The starting design was an antibody Fv set against a streptococcal cell wall protein. Residues are numbered sequentially along each chain, not by an antibody scheme.

Target: MNIPATGTFYFTRDTDIKKEPKEDLKPTFVFGKGDHVIYDKVLTADGRTWLSYMTMSGARRYVNIA

Starting design: VH: DVQLQESGPGLVKPSQSLSLTCTVTGYTYADIDRLNWIRQFPGNELEWMGYIKLSGNTSYNPSLKSRISITRDTSKNQFFLQLNPVTTEDTATYYCARYAEGGGAKFYWGQGTLVTVSA VL: DIKMTQSPSLMSASPGEKVTMTCSASSSVSALYWYQQKPRSSPKPWIYLASNLASGVPARFSGSGSGTSYSLTISSMEAEDAATYYCQQFTNSIWTFGAGTKLEIK

Predicted complex (target, then binder):
Amino acid sequence: MNIPATGTFYFTRDTDIKKEPKEDLKPTFVFGKGDHVIYDKVLTADGRTWLSYMTMSGARRYVNIA
Amino acid sequence: DVQLQESGPGLVKPSQSLSLTCTVTGYTYADIDRLNWIRQFPGNELEWMGYIKLSGNTSYNPSLKSRISITRDTSKNQFFLQLNPVTTEDTATYYCARYAEGGGAKFYWGQGTLVTVSA
Amino acid sequence: DIKMTQSPSLMSASPGEKVTMTCSASSSVSALYWYQQKPRSSPKPWIYLASNLASGVPARFSGSGSGTSYSLTISSMEAEDAATYYCQQFTNSIWTFGAGTKLEIK
């Protein structure tokens, strides 16, 4: 099954937010359990599945969902 | 620049409701941003009370969940704390604080307002 | 509910000494923050996400740790560093503060 290329994702656990799709990168923020994100990109990087979204200030962010 | 200002009565009687307003200026909200209420007791213990997001979603300290309500009026950039009923143990300095990604994932605090609960 | 324990509750250090204080959680936390508070002031953001210094924080400060165990270190104590330091955790959309470590200058 494929994750939709865009959509709304509901976090079931606290999830670090990164500036790049790299697991070893220090996070810049954190989504909490029960938060959601409206994402516009899905990618595979660093052996993980990432969702990506744009902040209101125009910065690109990444979350590892698998 | 983001500015937060708490306002409300400084004195409340036991068994009544505590109502505070946080007015936020100079900021465009993002869905991930959280507006928090935090209090500091005499003796300096800090307690996180809860937050509200722009979407209206809330999270509350389990110890307060039966007594607390946090609401917002986005048209006025105002956030509200209700704590009901109160006892003298609720005497504290009350802060509103913004937790935001754009600020480096940290709290930006208001100046605080002292609320005394006494007969 | 996650319990936060800060140790020691009170400590003192001479100028130039290395200072380390700890913050322990009853179970693993998702994020950890540190605040500095001086008398008659609101707490100030100091370290966010365990190891990142807030704007204006001197480079002699550092933070480390993960899971249940975190620390704040001052490589060389200065008189202006005397304050109370609080840790704060975030897990499952719940925030919890520690009771604080009061740091005094000798």

Heavy Ile32, Tyr99 and Glu101 gathered around target Phe29, on an exposed strand, while heavy Arg34 and Lys53 formed salt bridges with target Asp35. The light chain lay along the same strand and hydrogen-bonded to target Asp14, Lys26 and Lys33. Every structure and outcome here was computed, and none was measured in a lab. Each design was compared with the parent sequence, the best found up to that point.

## Design 1: heavy A105Y, light S93M

Heavy Ala105 in CDR-H3 had no steady contact, while light Ser93 in CDR-L3 hydrogen-bonded to the backbone of target Lys33. With both swaps introduced, predicted affinity fell. The complex could not be placed reliably. Losing the serine hydroxyl or adding a bulky ring could each be responsible.

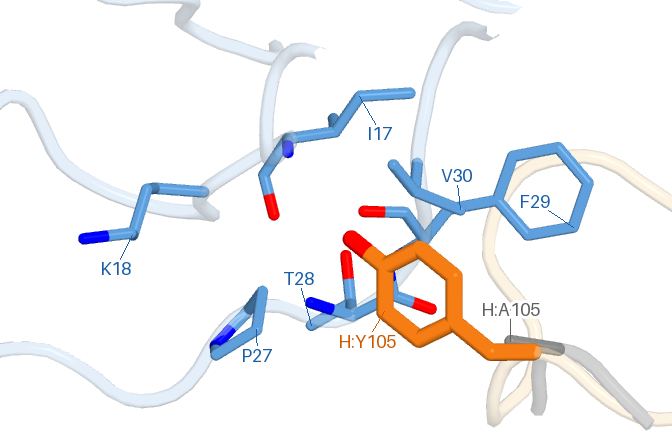
Heavy A105Y overlaid on the parent's pose near target Pro27 to Val30, with the old side chain gray, the new one orange and the target blue. Each close-up shows one of several predicted models, with close polar atoms joined by dashes; the text counts only contacts that most of the models share.

## Design 2: heavy R34P

Heavy Arg34 in CDR-H1 paired with target Asp35. Proline here sent predicted binding down, and the pose became uncertain. It carries no charge and constrains the backbone, and either could have mattered.

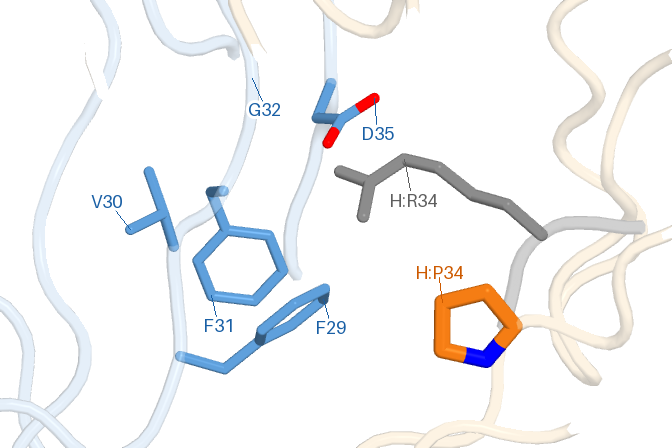
Heavy R34P with target Phe29 to Gly32 and Asp35.

## Design 3: heavy N57R

Heavy Asn57 in CDR-H2 made no lasting contact. With N57R, the modelled association improved, and this became the parent sequence. Arg57 only grazed target Gly34, but heavy Asp31 now engaged target Thr55 and the Met56 backbone, and heavy Phe107 reached target Phe29. Heavy Glu101 lost its packing against target Arg61. The benefit may have come from this wider resettling.

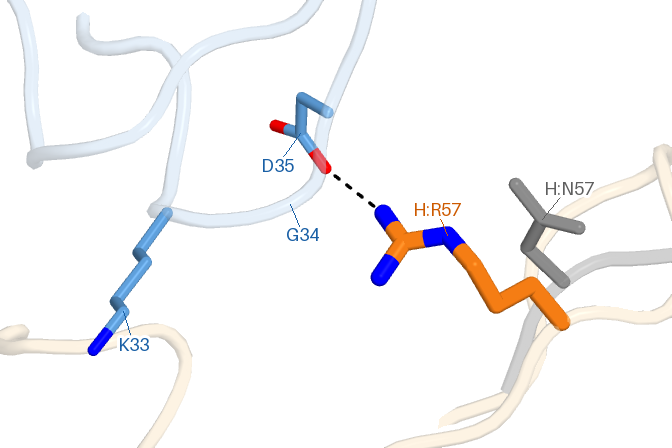
Heavy N57R beside target Lys33, Gly34 and Asp35.

## Design 4: light L32M, light N52T

Light Leu32 in CDR-L1 had no steady contact, and light Asn52 in CDR-L2 brushed target Lys26 and Pro27. The verdict on the pair was improved predicted binding, and both were carried forward. Met32 stayed off the target and Thr52 just brushed target Lys26, so the contacts neither explain the gain nor assign it to one swap.

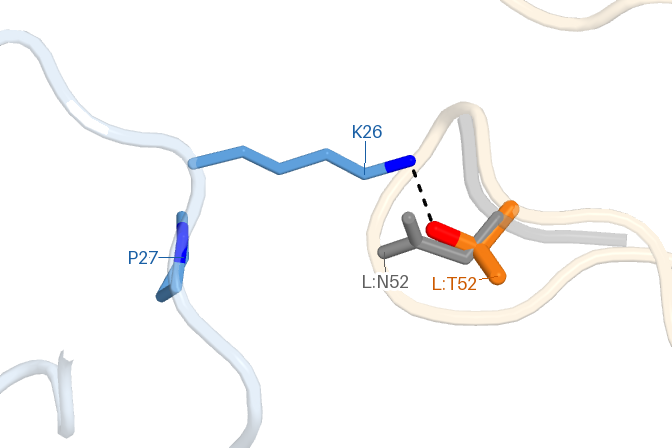
Light N52T near target Lys26 and Pro27.

## Design 5: light N92R

Light Asn92 in CDR-L3 hydrogen-bonded through its backbone to target Asp14. With arginine introduced, predicted affinity fell sharply. The backbone bond survived, leaving the loss unexplained, though a long cation may sit poorly near target Lys33.

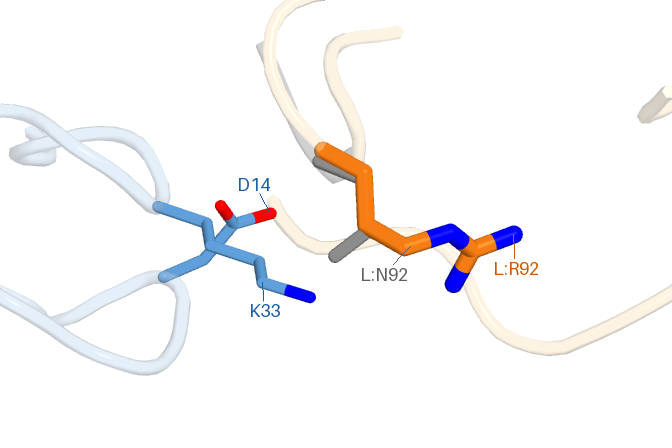
Light N92R with target Asp14 and Lys33.

## Design 6: heavy T28V

Heavy Thr28 in CDR-H1 had no regular partner on the target. Valine put predicted binding below the parent's. It made no contact either, and although heavy Glu101 gained packing against target Thr28, the contacts give no clear reason for the decline.

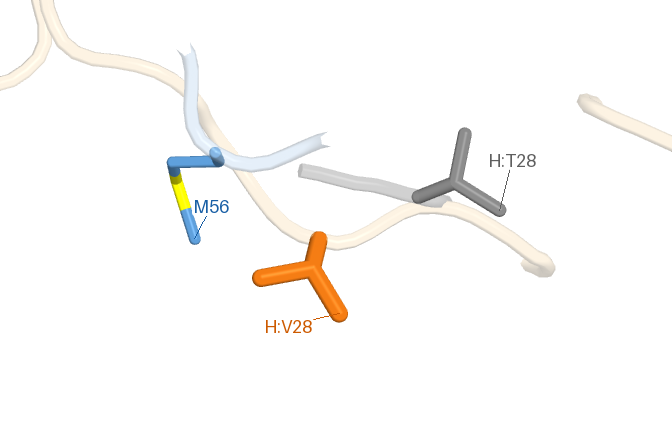
Heavy T28V near target Met56.

## Design 7: heavy I32P

Heavy Ile32 in CDR-H1 nestled against target Ile17, Phe29 and Phe31. With I32P, the modelled association deteriorated greatly. Proline reached the same residues, and heavy Lys53 added packing against target Asp35. The ring may have filled the hydrophobic patch less well or strained the loop.

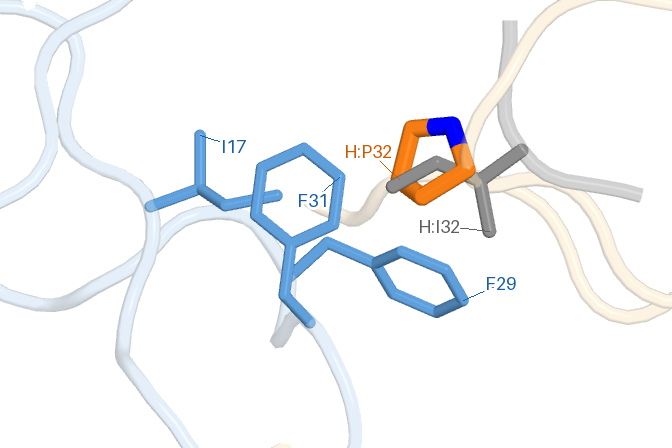
Heavy I32P against target Ile17, Phe29 and Phe31.

## Design 8: heavy R34L, heavy A100L

Heavy Arg34 held target Asp35 and hydrogen-bonded to the target Val30 backbone, while heavy Ala100 in CDR-H3 skimmed target Phe29. The result was far poorer predicted binding, with no dependable pose. As in design 2, the salt bridge was removed, a plausible cause, though Leu100 may also have crowded the interface.

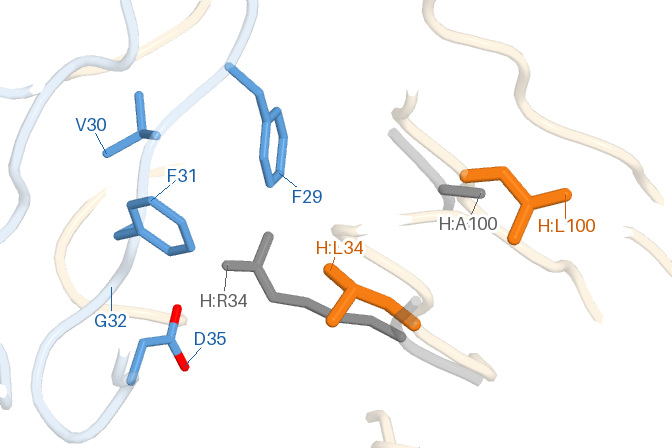
Heavy R34L and A100L with target Phe29 to Gly32 and Asp35.

## Design 9: light Y33L, light L49S

Light Tyr33 in CDR-L1 grazed target Phe29, and light Leu49 in CDR-L2 rested on target Pro27 and Thr28. With both swaps introduced, predicted affinity dropped steeply and the placement was unreliable. Both side chains shrank, perhaps leaving the strand poorly covered, but their effects cannot be separated.

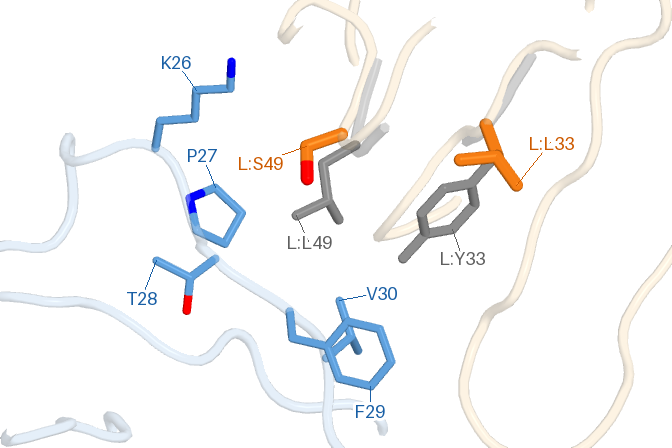
Light L49S and Y33L overlaid on the parent's pose along target Lys26 to Val30.

## Design 10: heavy G103L, light L49F

Heavy Gly103 in CDR-H3 lightly touched target Arg61, and light Leu49 still lay against target Pro27 and Thr28. These swaps sent predicted binding far below the parent's, without a settled pose. With design 9, this hints that light position 49 suits a medium-sized hydrophobic residue, but losing the flexible glycine could equally explain it.

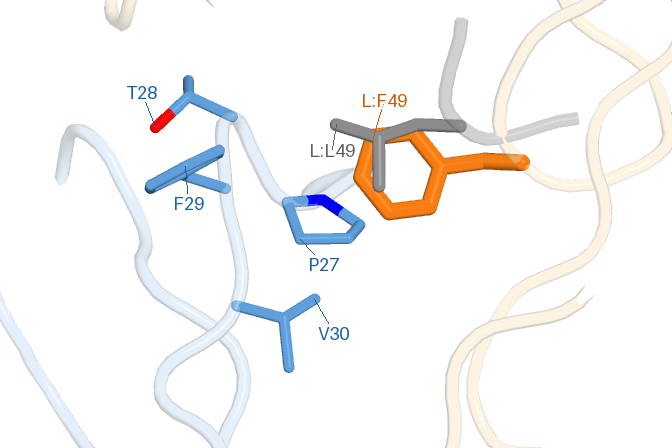
Light L49F beside target Pro27 to Val30.

## Design 11: heavy I32E

Heavy Ile32 sat on the patch formed by target Ile17, Phe29 and Phe31. With I32E, the modelled association weakened severely, and no trustworthy pose emerged. Burying a carboxylate among nonpolar side chains was probably costly.

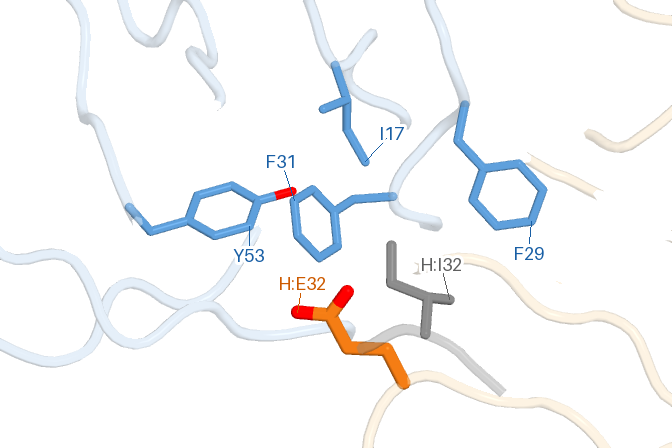
Heavy I32E overlaid on the parent's pose near target Ile17, Phe29, Phe31 and Tyr53.

## Design 12: light W95I

Light Trp95 in CDR-L3 had no steady hold on the target. The upshot of W95I was better predicted binding, and it joined the parent sequence. Ile95 made no contact either, so any effect was presumably indirect, perhaps through loop shape or the pairing of the chains.

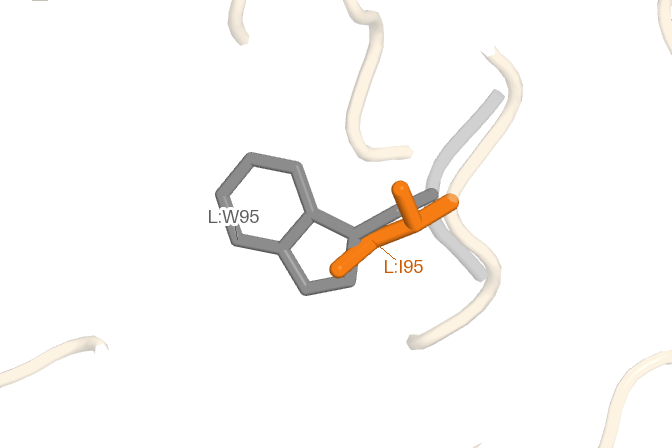
Light W95I, with no target residue close enough to be drawn.

## Design 13: heavy R57Y, light F90L

Heavy Arg57 brushed target Gly34, and light Phe90 in CDR-L3 pressed against target Val30 and Gly32. With the pair introduced, predicted affinity fell a long way. Tyr57 had no steady contact, and Leu90 only skimmed target Asp14 and Gly32. A flat ring may cover this stretch better, although the earlier beneficial arginine was removed too.

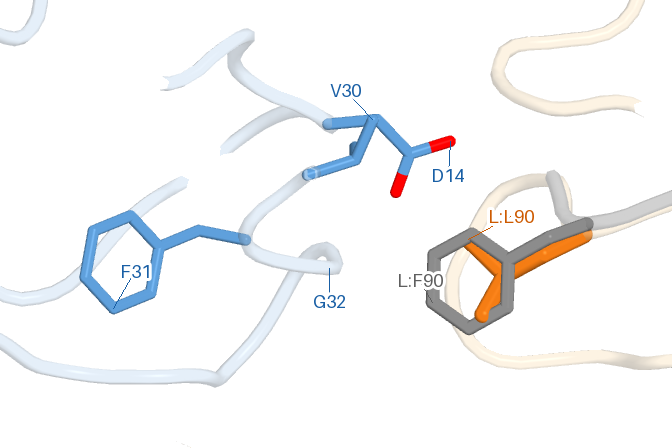
Light F90L with target Asp14 and Val30 to Gly32.

## Design 14: heavy I32L

Heavy Ile32 now leaned on target Phe29 and Phe31. Its isomer leucine took predicted binding far down. Leu32 kept both partners, but heavy Phe107 lost touch with target Phe29. Taken with proline and glutamate, this suggests that isoleucine's exact shape mattered as well as its hydrophobicity.

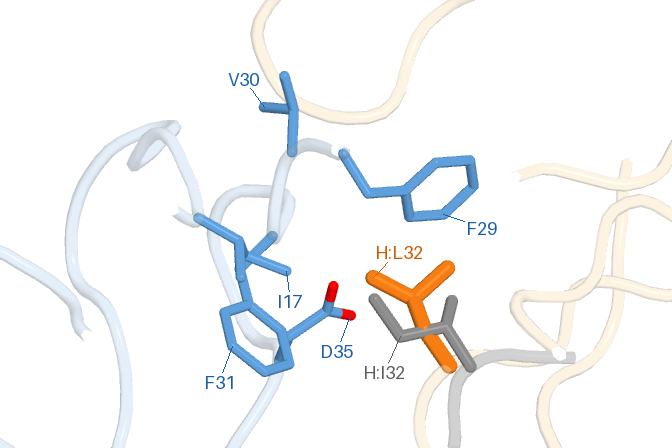
Heavy I32L among target Ile17, Phe29, Val30, Phe31 and Asp35.

## Design 15: light S30R

Light Ser30 in CDR-L1 sat against target Asp14 and hydrogen-bonded to it. With S30R, the modelled association worsened markedly, and the pose was uncertain. Arginine can pair with aspartate, but was perhaps too long for so close an approach.

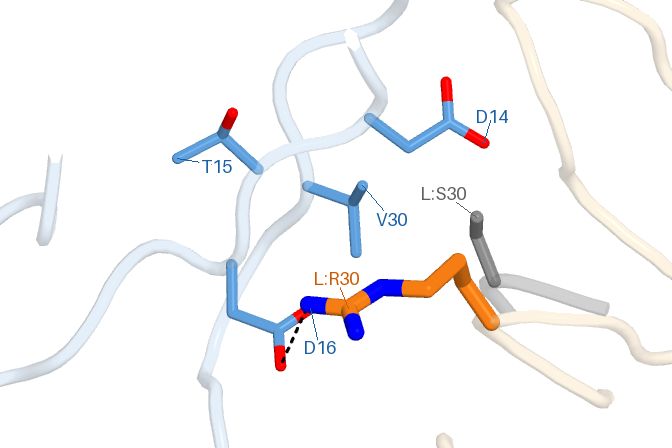
Light S30R near target Asp14, Thr15, Asp16 and Val30.

## Design 16: light T52Q, light S93I

Light Thr52 by now hydrogen-bonded to target Lys26, and light Ser93 to the backbone of target Lys33. The outcome was much poorer predicted binding, with no reliable placement. Both hydroxyls were removed. This echoes the loss of Ser93 in design 1, but neither design isolated that position.

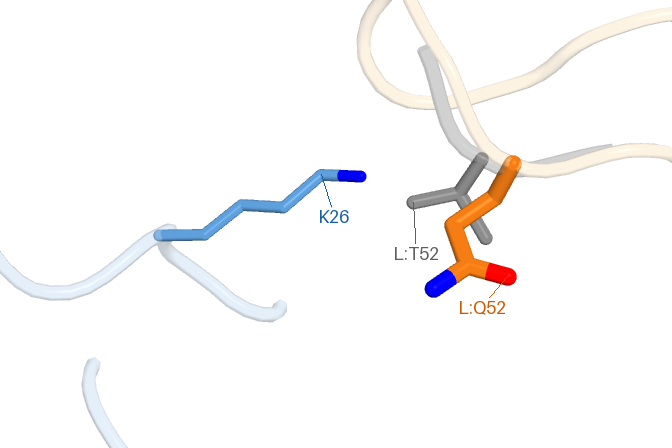
Light T52Q overlaid on the parent's pose beside target Lys26.

## Design 17: light S30N

Light Ser30 still made its close hydrogen bond with target Asp14. With asparagine introduced, predicted affinity fell heavily, and the complex had no well-defined pose. Since arginine fared similarly, the site probably suits a small hydroxyl better than a larger hydrogen-bond donor.

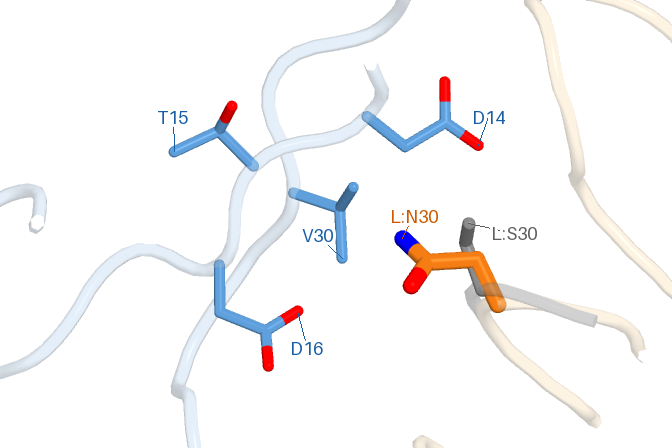
Light S30N near target Asp14, Thr15, Asp16 and Val30.

## The resulting design

The best was design 12, carrying heavy N57R and light L32M, N52T and W95I. It was predicted to bind far better than the start, with moderate confidence in its interface.

Final design: VH: DVQLQESGPGLVKPSQSLSLTCTVTGYTYADIDRLNWIRQFPGNELEWMGYIKLSGRTSYNPSLKSRISITRDTSKNQFFLQLNPVTTEDTATYYCARYAEGGGAKFYWGQGTLVTVSA VL: DIKMTQSPSLMSASPGEKVTMTCSASSSVSAMYWYQQKPRSSPKPWIYLASTLASGVPARFSGSGSGTSYSLTISSMEAEDAATYYCQQFTNSIITFGAGTKLEIK

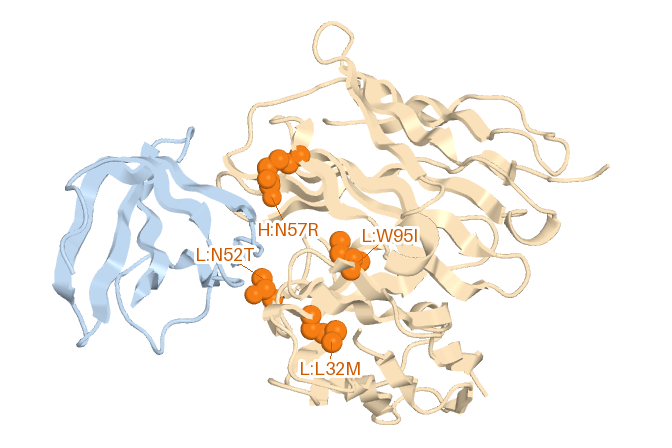
The whole final complex, with the target pale blue, the binder pale orange and the side chains that differ from the start as orange spheres.

## What this target wants

The predictions favor a closely fitted hydrophobic cover over target Phe29 and Phe31, centered on heavy Ile32 and supported by heavy Ala105 and Phe107. They favor positive charge facing target Asp35, from heavy Arg34 and Lys53, and a small hydroxyl at light position 30 against target Asp14, with asparagine kept at light 92. Paired swaps gave weaker support for an aromatic ring at light 90 over target Val30 and Gly32, leucine at light 49, and small hydroxyl residues at light 52 and 93.

The predictions argue against reshaping or charging heavy position 32, removing heavy Arg34, or enlarging light positions 30 and 92, even when a complementary charge looks tempting. The predicted gains all came from positions that had little or no target contact, although not every such swap helped.